Client: Thioredoxin has an exposed tryptophan right beside its active-site cysteines. What does a minibinder need to fit the surface around it?

The target sequence is: MSVQDVTSDTFRDTVVDASGPVLVDFWASWCGPCRKLAPVIDELAAEMGDRVTFAKVDVEEQQALAAMFQILSIPALLIFKDGKKVDEIIGARPKAEIRQRLEAHL

The 87-residue starting binder is: GKNREKKKLRFTKLKNGYINQEPLENEEVYREFIERYNKLREKGEIIPIKSEKDVEELFKKAGYKVVSADEKRVGDFLEVDYEVIDQ

A model of the two together, with the target as the first chain:
Amino acid sequence: MSVQDVTSDTFRDTVVDASGPVLVDFWASWCGPCRKLAPVIDELAAEMGDRVTFAKVDVEEQQALAAMFQILSIPALLIFKDGKKVDEIIGARPKAEIRQRLEAHL
Amino acid sequence: GKNREKKKLRFTKLKNGYINQEPLENEEVYREFIERYNKLREKGEIIPIKSEKDVEELFKKAGYKVVSADEKRVGDFLEVDYEVIDQ
């Protein structure tokens, strides 16, 4: 399973209408910690992708989405379930913590 | 005492707003800011940040006073380094 790029046009189908938890990684190419977190999210997608949808949103390209969810600091991981946000992790955190937070919403 | 340490926080200026990023170093200053920001966010006290004035108001609500703001071009982006102190 791979992390899907999401835009304003695809957000509803990928995140809102998903049939399980969705982790959304808000990032930007100029954000060093975001780039260090990306391989961690890729690993989680490989390990949990059958149960969790993994998505990413470029906050520079998708400023309307970032504004909608009031993303002021990146990296930011938002967890959605049944079309609504149920958790958020602001700032880079260890893989084990992110996994535990995802598993709490399965 | 009242010898308030200056703390540096960086925002990147976008077309329609400002966004903070976690630094690679100096995690304690960033973490303290994020804890205060998250408390405001949980209370619904965060307003969209579209100008330097909005960034300064965010800092004020988070218990900081802005001492200086230094804008620098980094490639295609503008970065603003804010120096703040506890209020």

Consultant: All the structures and outcomes here come from a structure prediction model, and none has been tested experimentally. The binder starts with several side chains against that tryptophan, Trp30. Its second strand pairs with the target's backbone at Leu72 and Ile74, and its first helix lies over target Leu72 and Ile90. Each step is compared with the parent sequence, meaning the best design so far.

Client: What does T12I do in the binder's first strand?

Consultant: Predicted binding is essentially unchanged. Binder Thr12 rests against target Trp30, but the isoleucine variant cannot be placed reliably, so its contacts are unknown. Threonine stays.

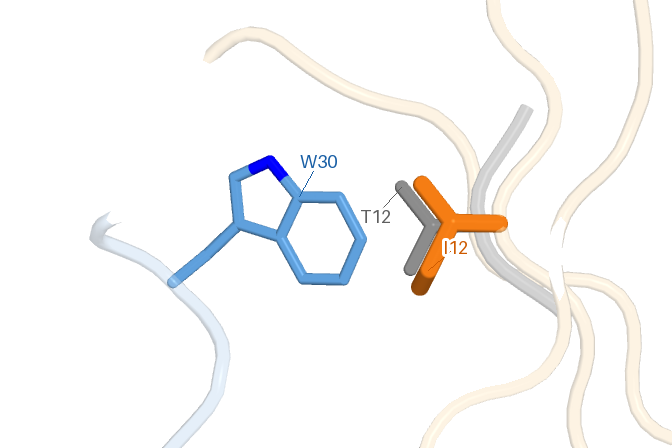
T12I beside target Trp30, with the old side chain in gray, the new one in orange and target residues in blue. Throughout, dashed lines are the polar contacts of just the one model drawn; the description keeps to bonds found in a majority of the models.

Client: And I19W in the second strand, together with Y30A in the first helix?

Consultant: The pair is expected to hurt. Binder Ile19 nestles among target Trp30, Val59, Leu72 and Ile74, while binder Tyr30 grazes target Ser73, Ile74 and Gly91. The variant has no dependable pose. Tryptophan may be too bulky, or alanine too small, but the effects cannot be separated.

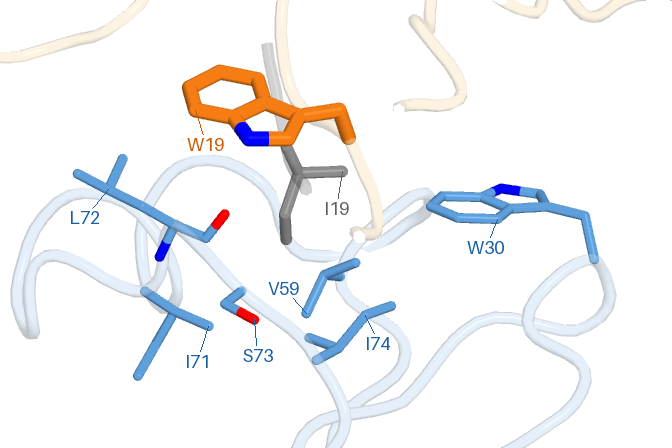
I19W among target Trp30, Val59, Leu72 and Ile74.

Client: What about Y30M alone?

Consultant: It comes out behind in the prediction, with no clear placement on the target. Binder Tyr30 may matter more than its light contacts suggest, perhaps through its rigid ring or its hydroxyl, both of which methionine lacks.

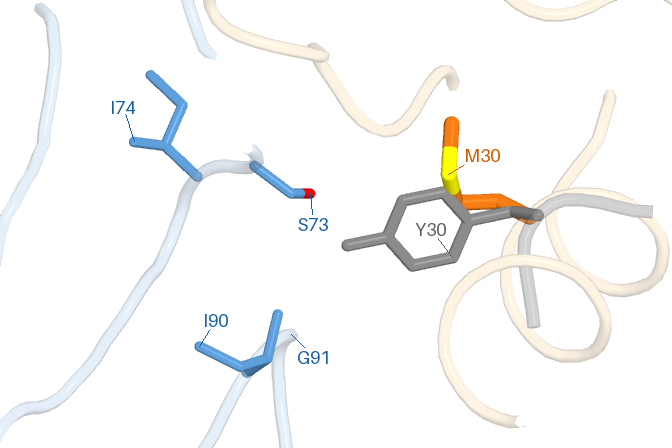
Y30M near target Ser73, Ile74, Ile90 and Gly91.

Client: How does E22Y fare, in the loop after the second strand?

Consultant: It is predicted to diminish binding. Binder Glu22 lies against target Pro33, pairs its backbone with Ile74 and hydrogen-bonds to the backbone of Ala92. The new contacts are uncertain, but a large ring is plausibly a poor substitute for a carboxylate accepting that last bond.

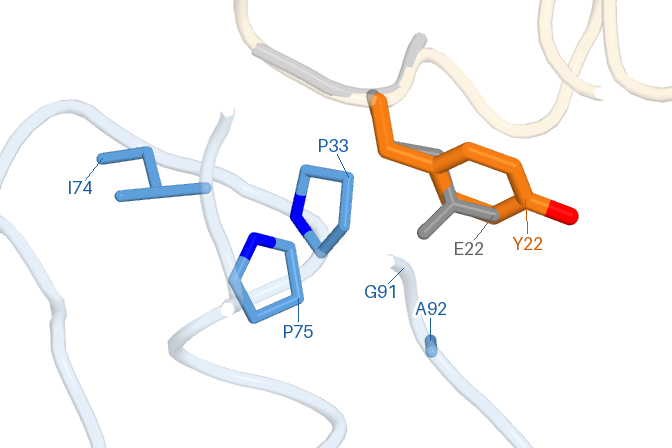
E22Y with target Pro33, Ile74 and Ala92.

Client: And next door, Q21A?

Consultant: The prediction is about level, so the parent sequence stands. Binder Gln21 touches target Trp30 and Cys31; alanine keeps both and adds Ile74. The binder's helix gains hydrogen bonds to the target backbone at Leu72 and Ile90, while binder Glu22 loses its contacts with target Pro33 and Ile74. Gains and losses may cancel.

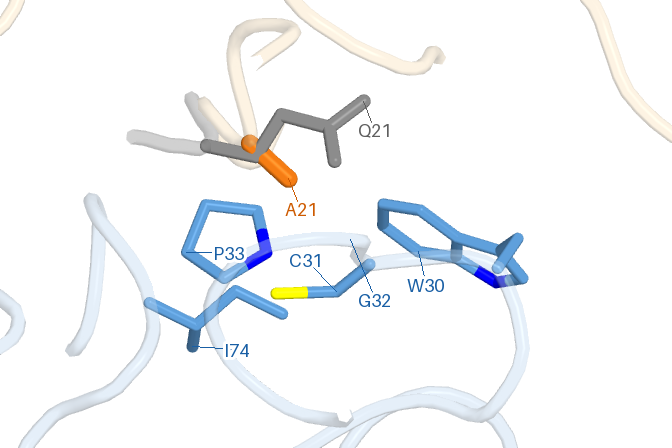
Q21A beside target Trp30, Cys31 and Ile74.

Client: What happens with E22L?

Consultant: This is expected to be a weaker binder, and its position on the target is unresolved. Leucine could in principle cover target Pro33, but its side chain cannot make glutamate's hydrogen bond to Ala92.

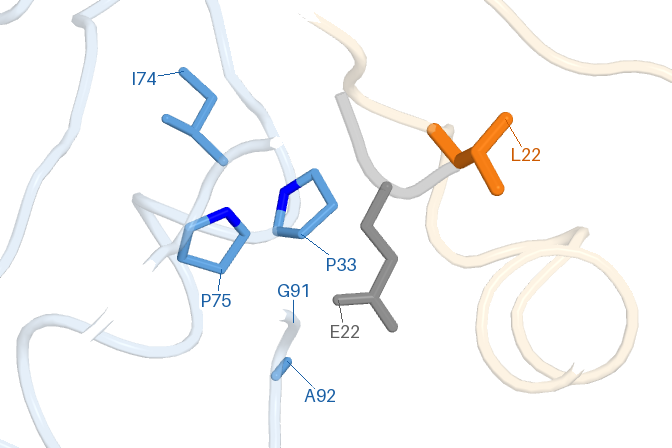
E22L with target Pro33, Ile74 and Ala92.

Client: Suppose K15L, in the loop between the first two strands, is combined with Y30L.

Consultant: Predicted binding is reduced. Binder Lys15 only brushes target Gln63, and there is no trustworthy pose showing either leucine. The result fits a preference for tyrosine at binder position 30, though K15L could contribute.

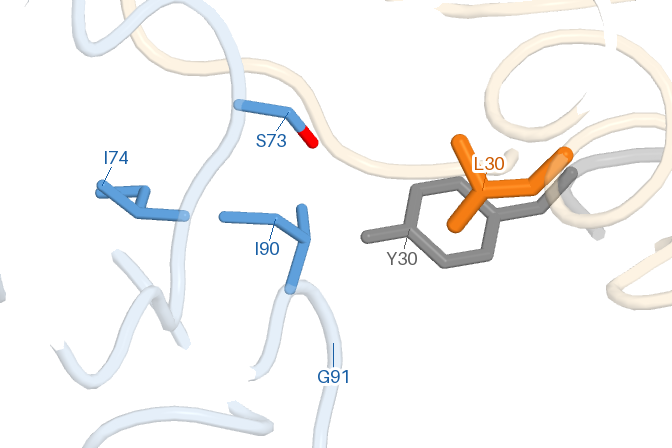
Y30L laid onto the parent sequence's pose, near target Ser73, Ile74, Ile90 and Gly91.

Client: What does reversing a charge with E22K do?

Consultant: It is expected to hurt. No reliable complex emerges, but lysine's side chain donates hydrogen bonds where glutamate's accepts them, so it probably cannot take over the link to target Ala92.

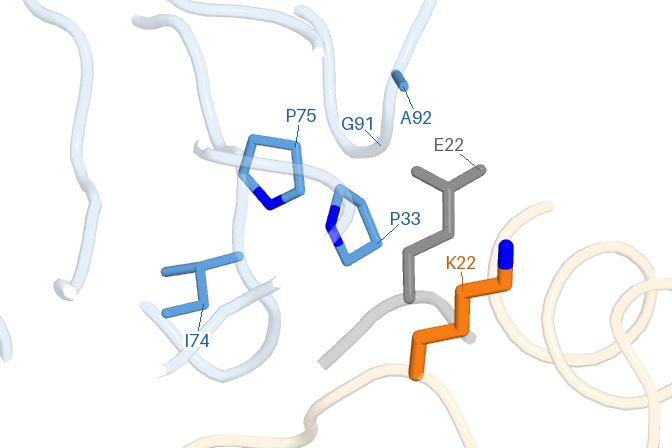
E22K with target Pro33, Gly91 and Ala92.

Client: And E22R?

Consultant: Arginine also comes out behind in the prediction, its contacts undetermined. With aromatic, aliphatic and positive replacements all trailing, I infer that the backbone at target Ala92 favors glutamate's carboxylate.

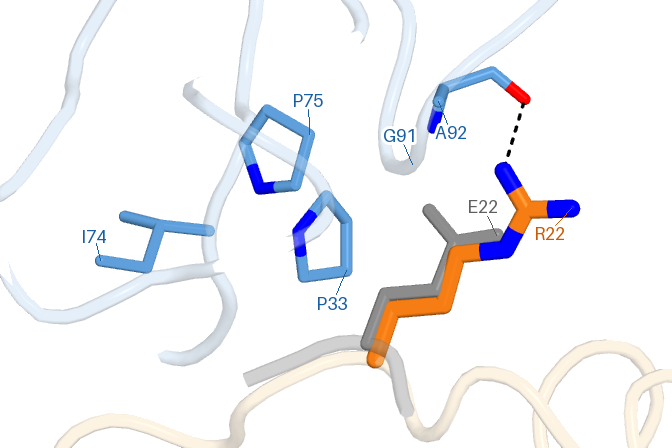
E22R with target Pro33, Gly91 and Ala92.

Client: What about I46V in the third strand?

Consultant: It makes little predicted difference and is not kept. Binder Ile46 hydrogen-bonds to target Gln70 through its backbone. Valine could do likewise, although the variant's pose is too uncertain to confirm it.

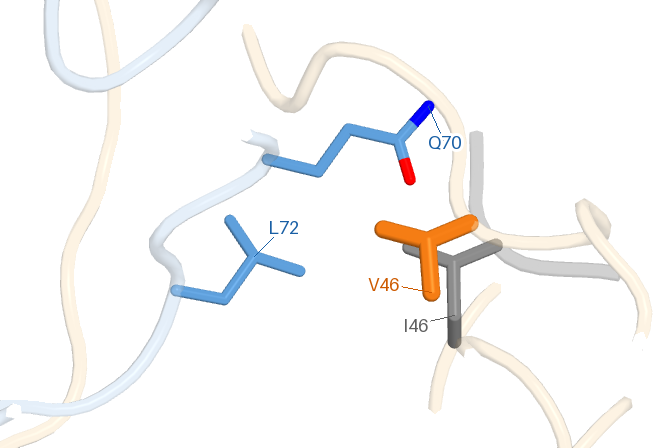
I46V near target Gln70 and Leu72.

Client: How about the loop mutation N16S together with F77R in the fifth strand?

Consultant: This step is predicted to boost binding, and both mutations enter the parent sequence. Binder Asn16 has only a backbone hydrogen bond to target Gln63; serine keeps it and adds a side-chain bond and close packing. Binder Phe77 touches target Trp30 and Glu60, whereas arginine retains just Trp30. Its flat, positive end may suit the tryptophan ring and the nearby acid, but neither mutation can be credited alone.

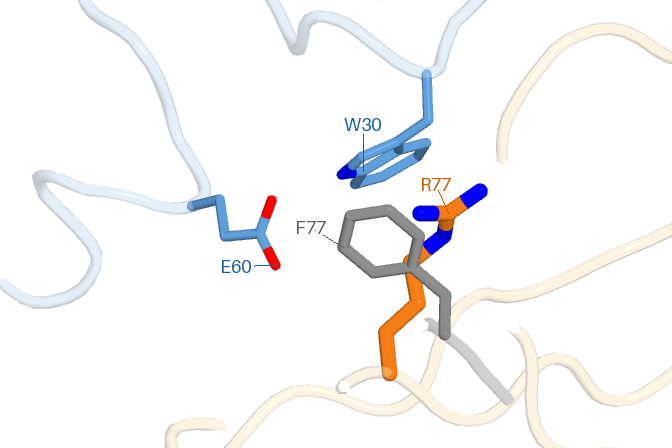
F77R beside target Trp30 and Glu60.

Client: On that parent sequence, what does N20Q do in the second strand?

Consultant: Predicted binding holds about steady, and asparagine stays. Glutamine preserves the backbone pairing with target Leu72 and Ile74 and still touches Ser73, but loses the hydrogen bond to it. Binder Tyr30 loses its own bond to that serine too, so neither bond seems essential.

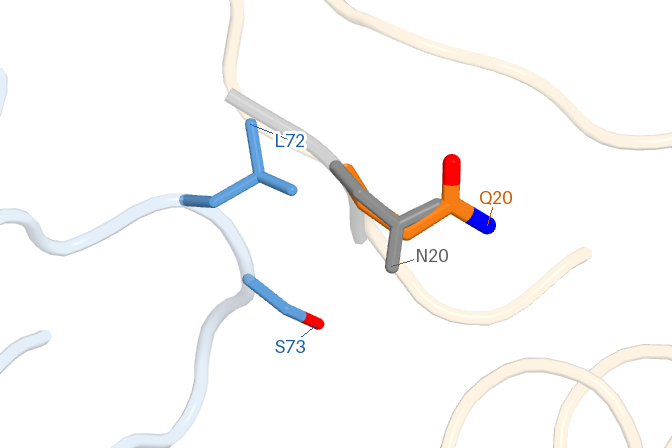
N20Q against target Leu72 and Ser73.

Client: And R77I?

Consultant: Predicted binding is sharply reduced. Binder Arg77 lies against target Trp30, while the isoleucine variant finds no convincing placement. This single mutation suggests that arginine matters here, perhaps because a short, branched side chain cannot reach across the ring.

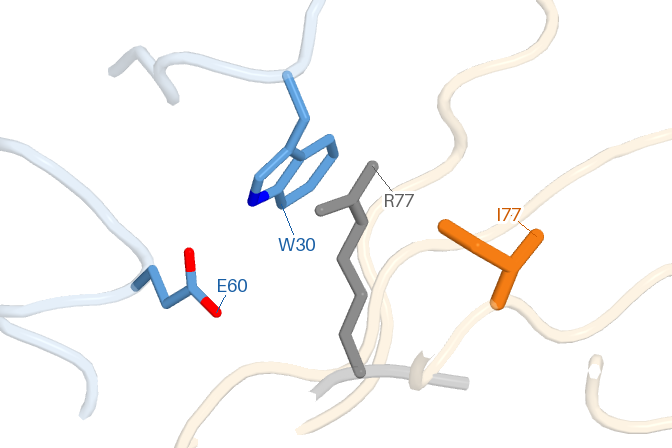
R77I laid onto the parent sequence's pose, beside target Trp30 and Glu60.

Client: What follows from I34N in the first helix?

Consultant: It is expected neither to help nor to hurt, and is not carried forward. Binder residue 34 trades packing against target Ile90 for a hydrogen bond to Ser73. Binder Tyr30 loses its bond to that serine, while binder Tyr37 gains one to the backbone of target Leu72. It looks like an even exchange.

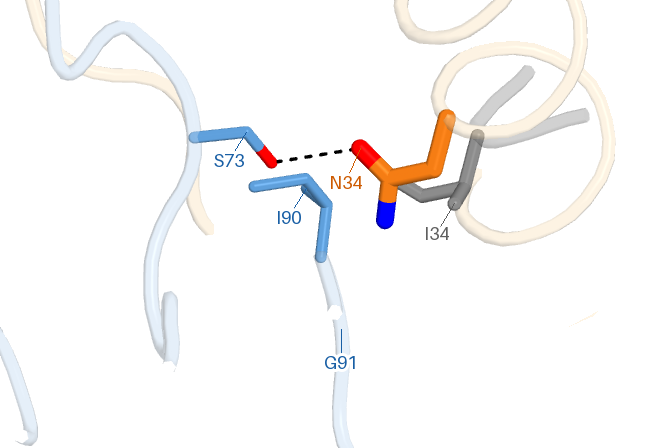
I34N near target Ser73, Ile90 and Gly91.

Client: What if T12I is paired with R77P?

Consultant: That variant is expected to be a weaker binder. Both original residues touch target Trp30, and the new arrangement is unclear. Proline is the likelier cause, since it removes arginine and tends to disrupt strands, while T12I is neutral in the starting design. This step does not isolate it, however.

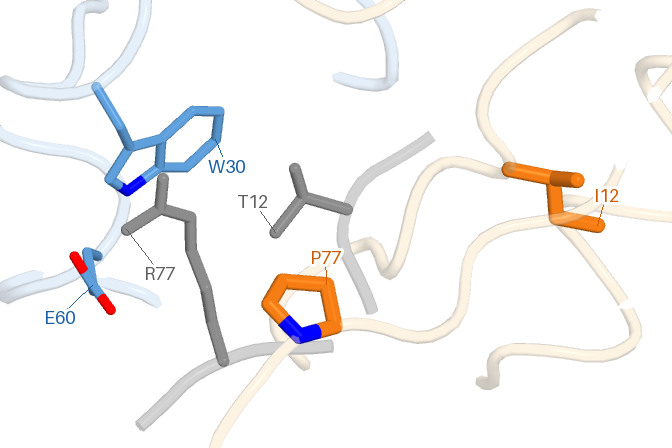
R77P and T12I laid onto the parent sequence's pose, with target Trp30 and Glu60.

Client: And I49L, in the loop after the third strand?

Consultant: It comes out far ahead in the prediction and joins the parent sequence. Both isoleucine and leucine sit against target Leu72, so the contacts do not explain the gain. The different branching may simply fit better.

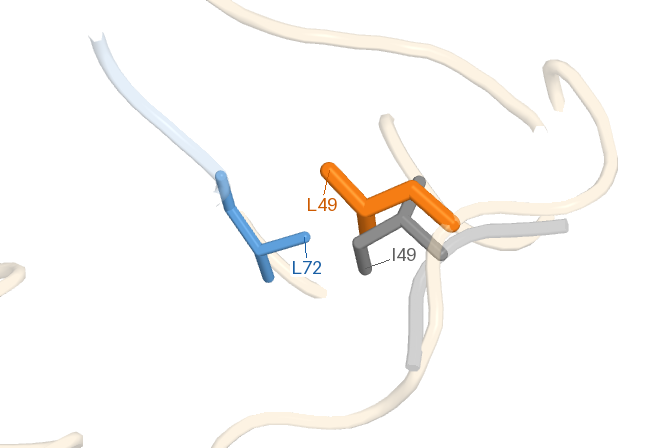
I49L beside target Leu72.

Client: What does I34F do?

Consultant: It is predicted to diminish binding. The ring keeps target Ile90 and also reaches Leu72 and Ser73, and binder Glu27 gains a salt bridge with target Arg93. However, binder Ile19 leaves target Ile74, and binder Arg41 loses hydrogen bonds to the target backbone at Phe69 and Gln70. The extra bulk may shift the helix.

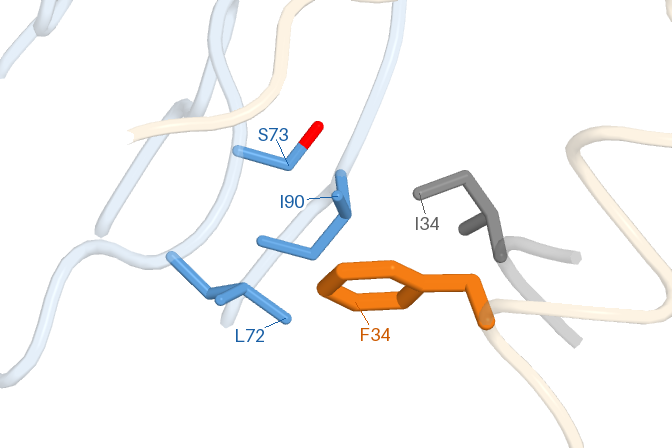
I34F among target Leu72, Ser73 and Ile90.

Client: How does N20I compare?

Consultant: Predicted binding is reduced. The backbone pairing survives and isoleucine adds packing against target Leu72, but the hydrogen bond to Ser73 goes, as do binder Arg41's bonds to the target backbone. Since glutamine gives up the serine bond without a predicted cost, the likelier problem is isoleucine's branched, nonpolar side chain.

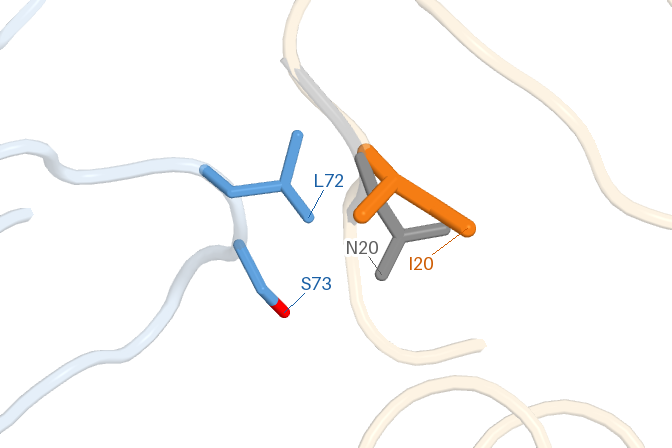
N20I against target Leu72 and Ser73.

Client: And N38L in the first helix?

Consultant: Predicted binding is greatly improved, and the mutation is kept. Binder Asn38 hardly reaches target Ile90, whereas leucine settles against it, plausibly a better match for that nonpolar surface. Binder Phe11 and Phe33 also come into contact with target Leu72, although binder Ile19 loses touch with target Leu72 and Ile74.

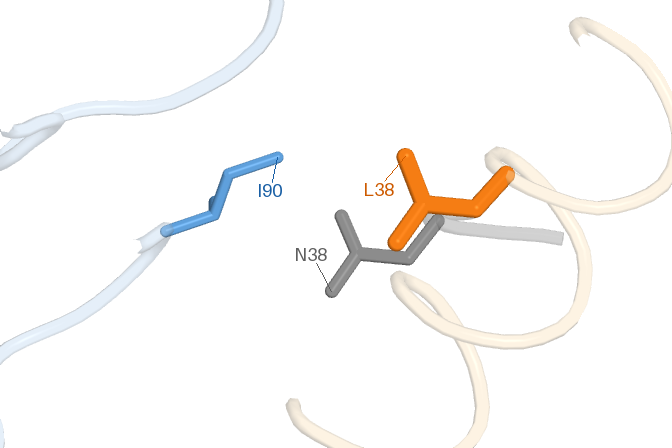
N38L beside target Ile90.

Client: Which design is best overall?

Consultant: The one carrying N16S, N38L, I49L and F77R. It is expected to be a much stronger binder than the start, and its interface is modelled with confidence.

Its sequence is: GKNREKKKLRFTKLKSGYINQEPLENEEVYREFIERYLKLREKGEIIPLKSEKDVEELFKKAGYKVVSADEKRVGDRLEVDYEVIDQ

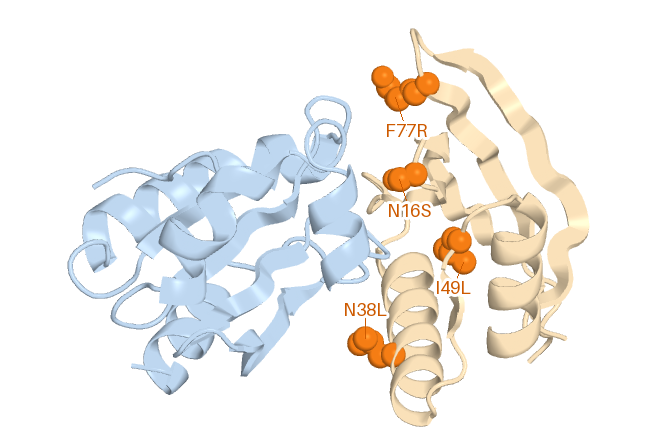
The whole final complex, with the target in pale blue, the binder in pale orange and side chains that differ from the start as orange spheres.

Client: So what does this target want from a binder?

Consultant: The predictions favor backbone pairing with target Leu72 and Ile74, surrounded by well-fitted nonpolar side chains. The largest predicted gains come from leucine at binder position 38, against target Ile90, and at 49, near target Leu72, although that direct contact is absent from the final model. Binder Arg77 on target Trp30 and binder Ser16 on target Gln63 are favored as a pair.

They also favor keeping binder Glu22 for the backbone of target Ala92, binder Tyr30 near target Ser73, and an amide side chain at binder position 20. Binder positions 12, 21 and 46 tolerate the modest single mutations tried, and 34 accepts isoleucine or asparagine.

On the binder, the predictions argue against aromatic, aliphatic or positive residues at 22, methionine at 30, isoleucine at 20 or 77, and phenylalanine at 34, despite its added contacts. Tryptophan at 19, proline at 77 and alanine or leucine at 30 also look unfavorable, though they appear only alongside other mutations.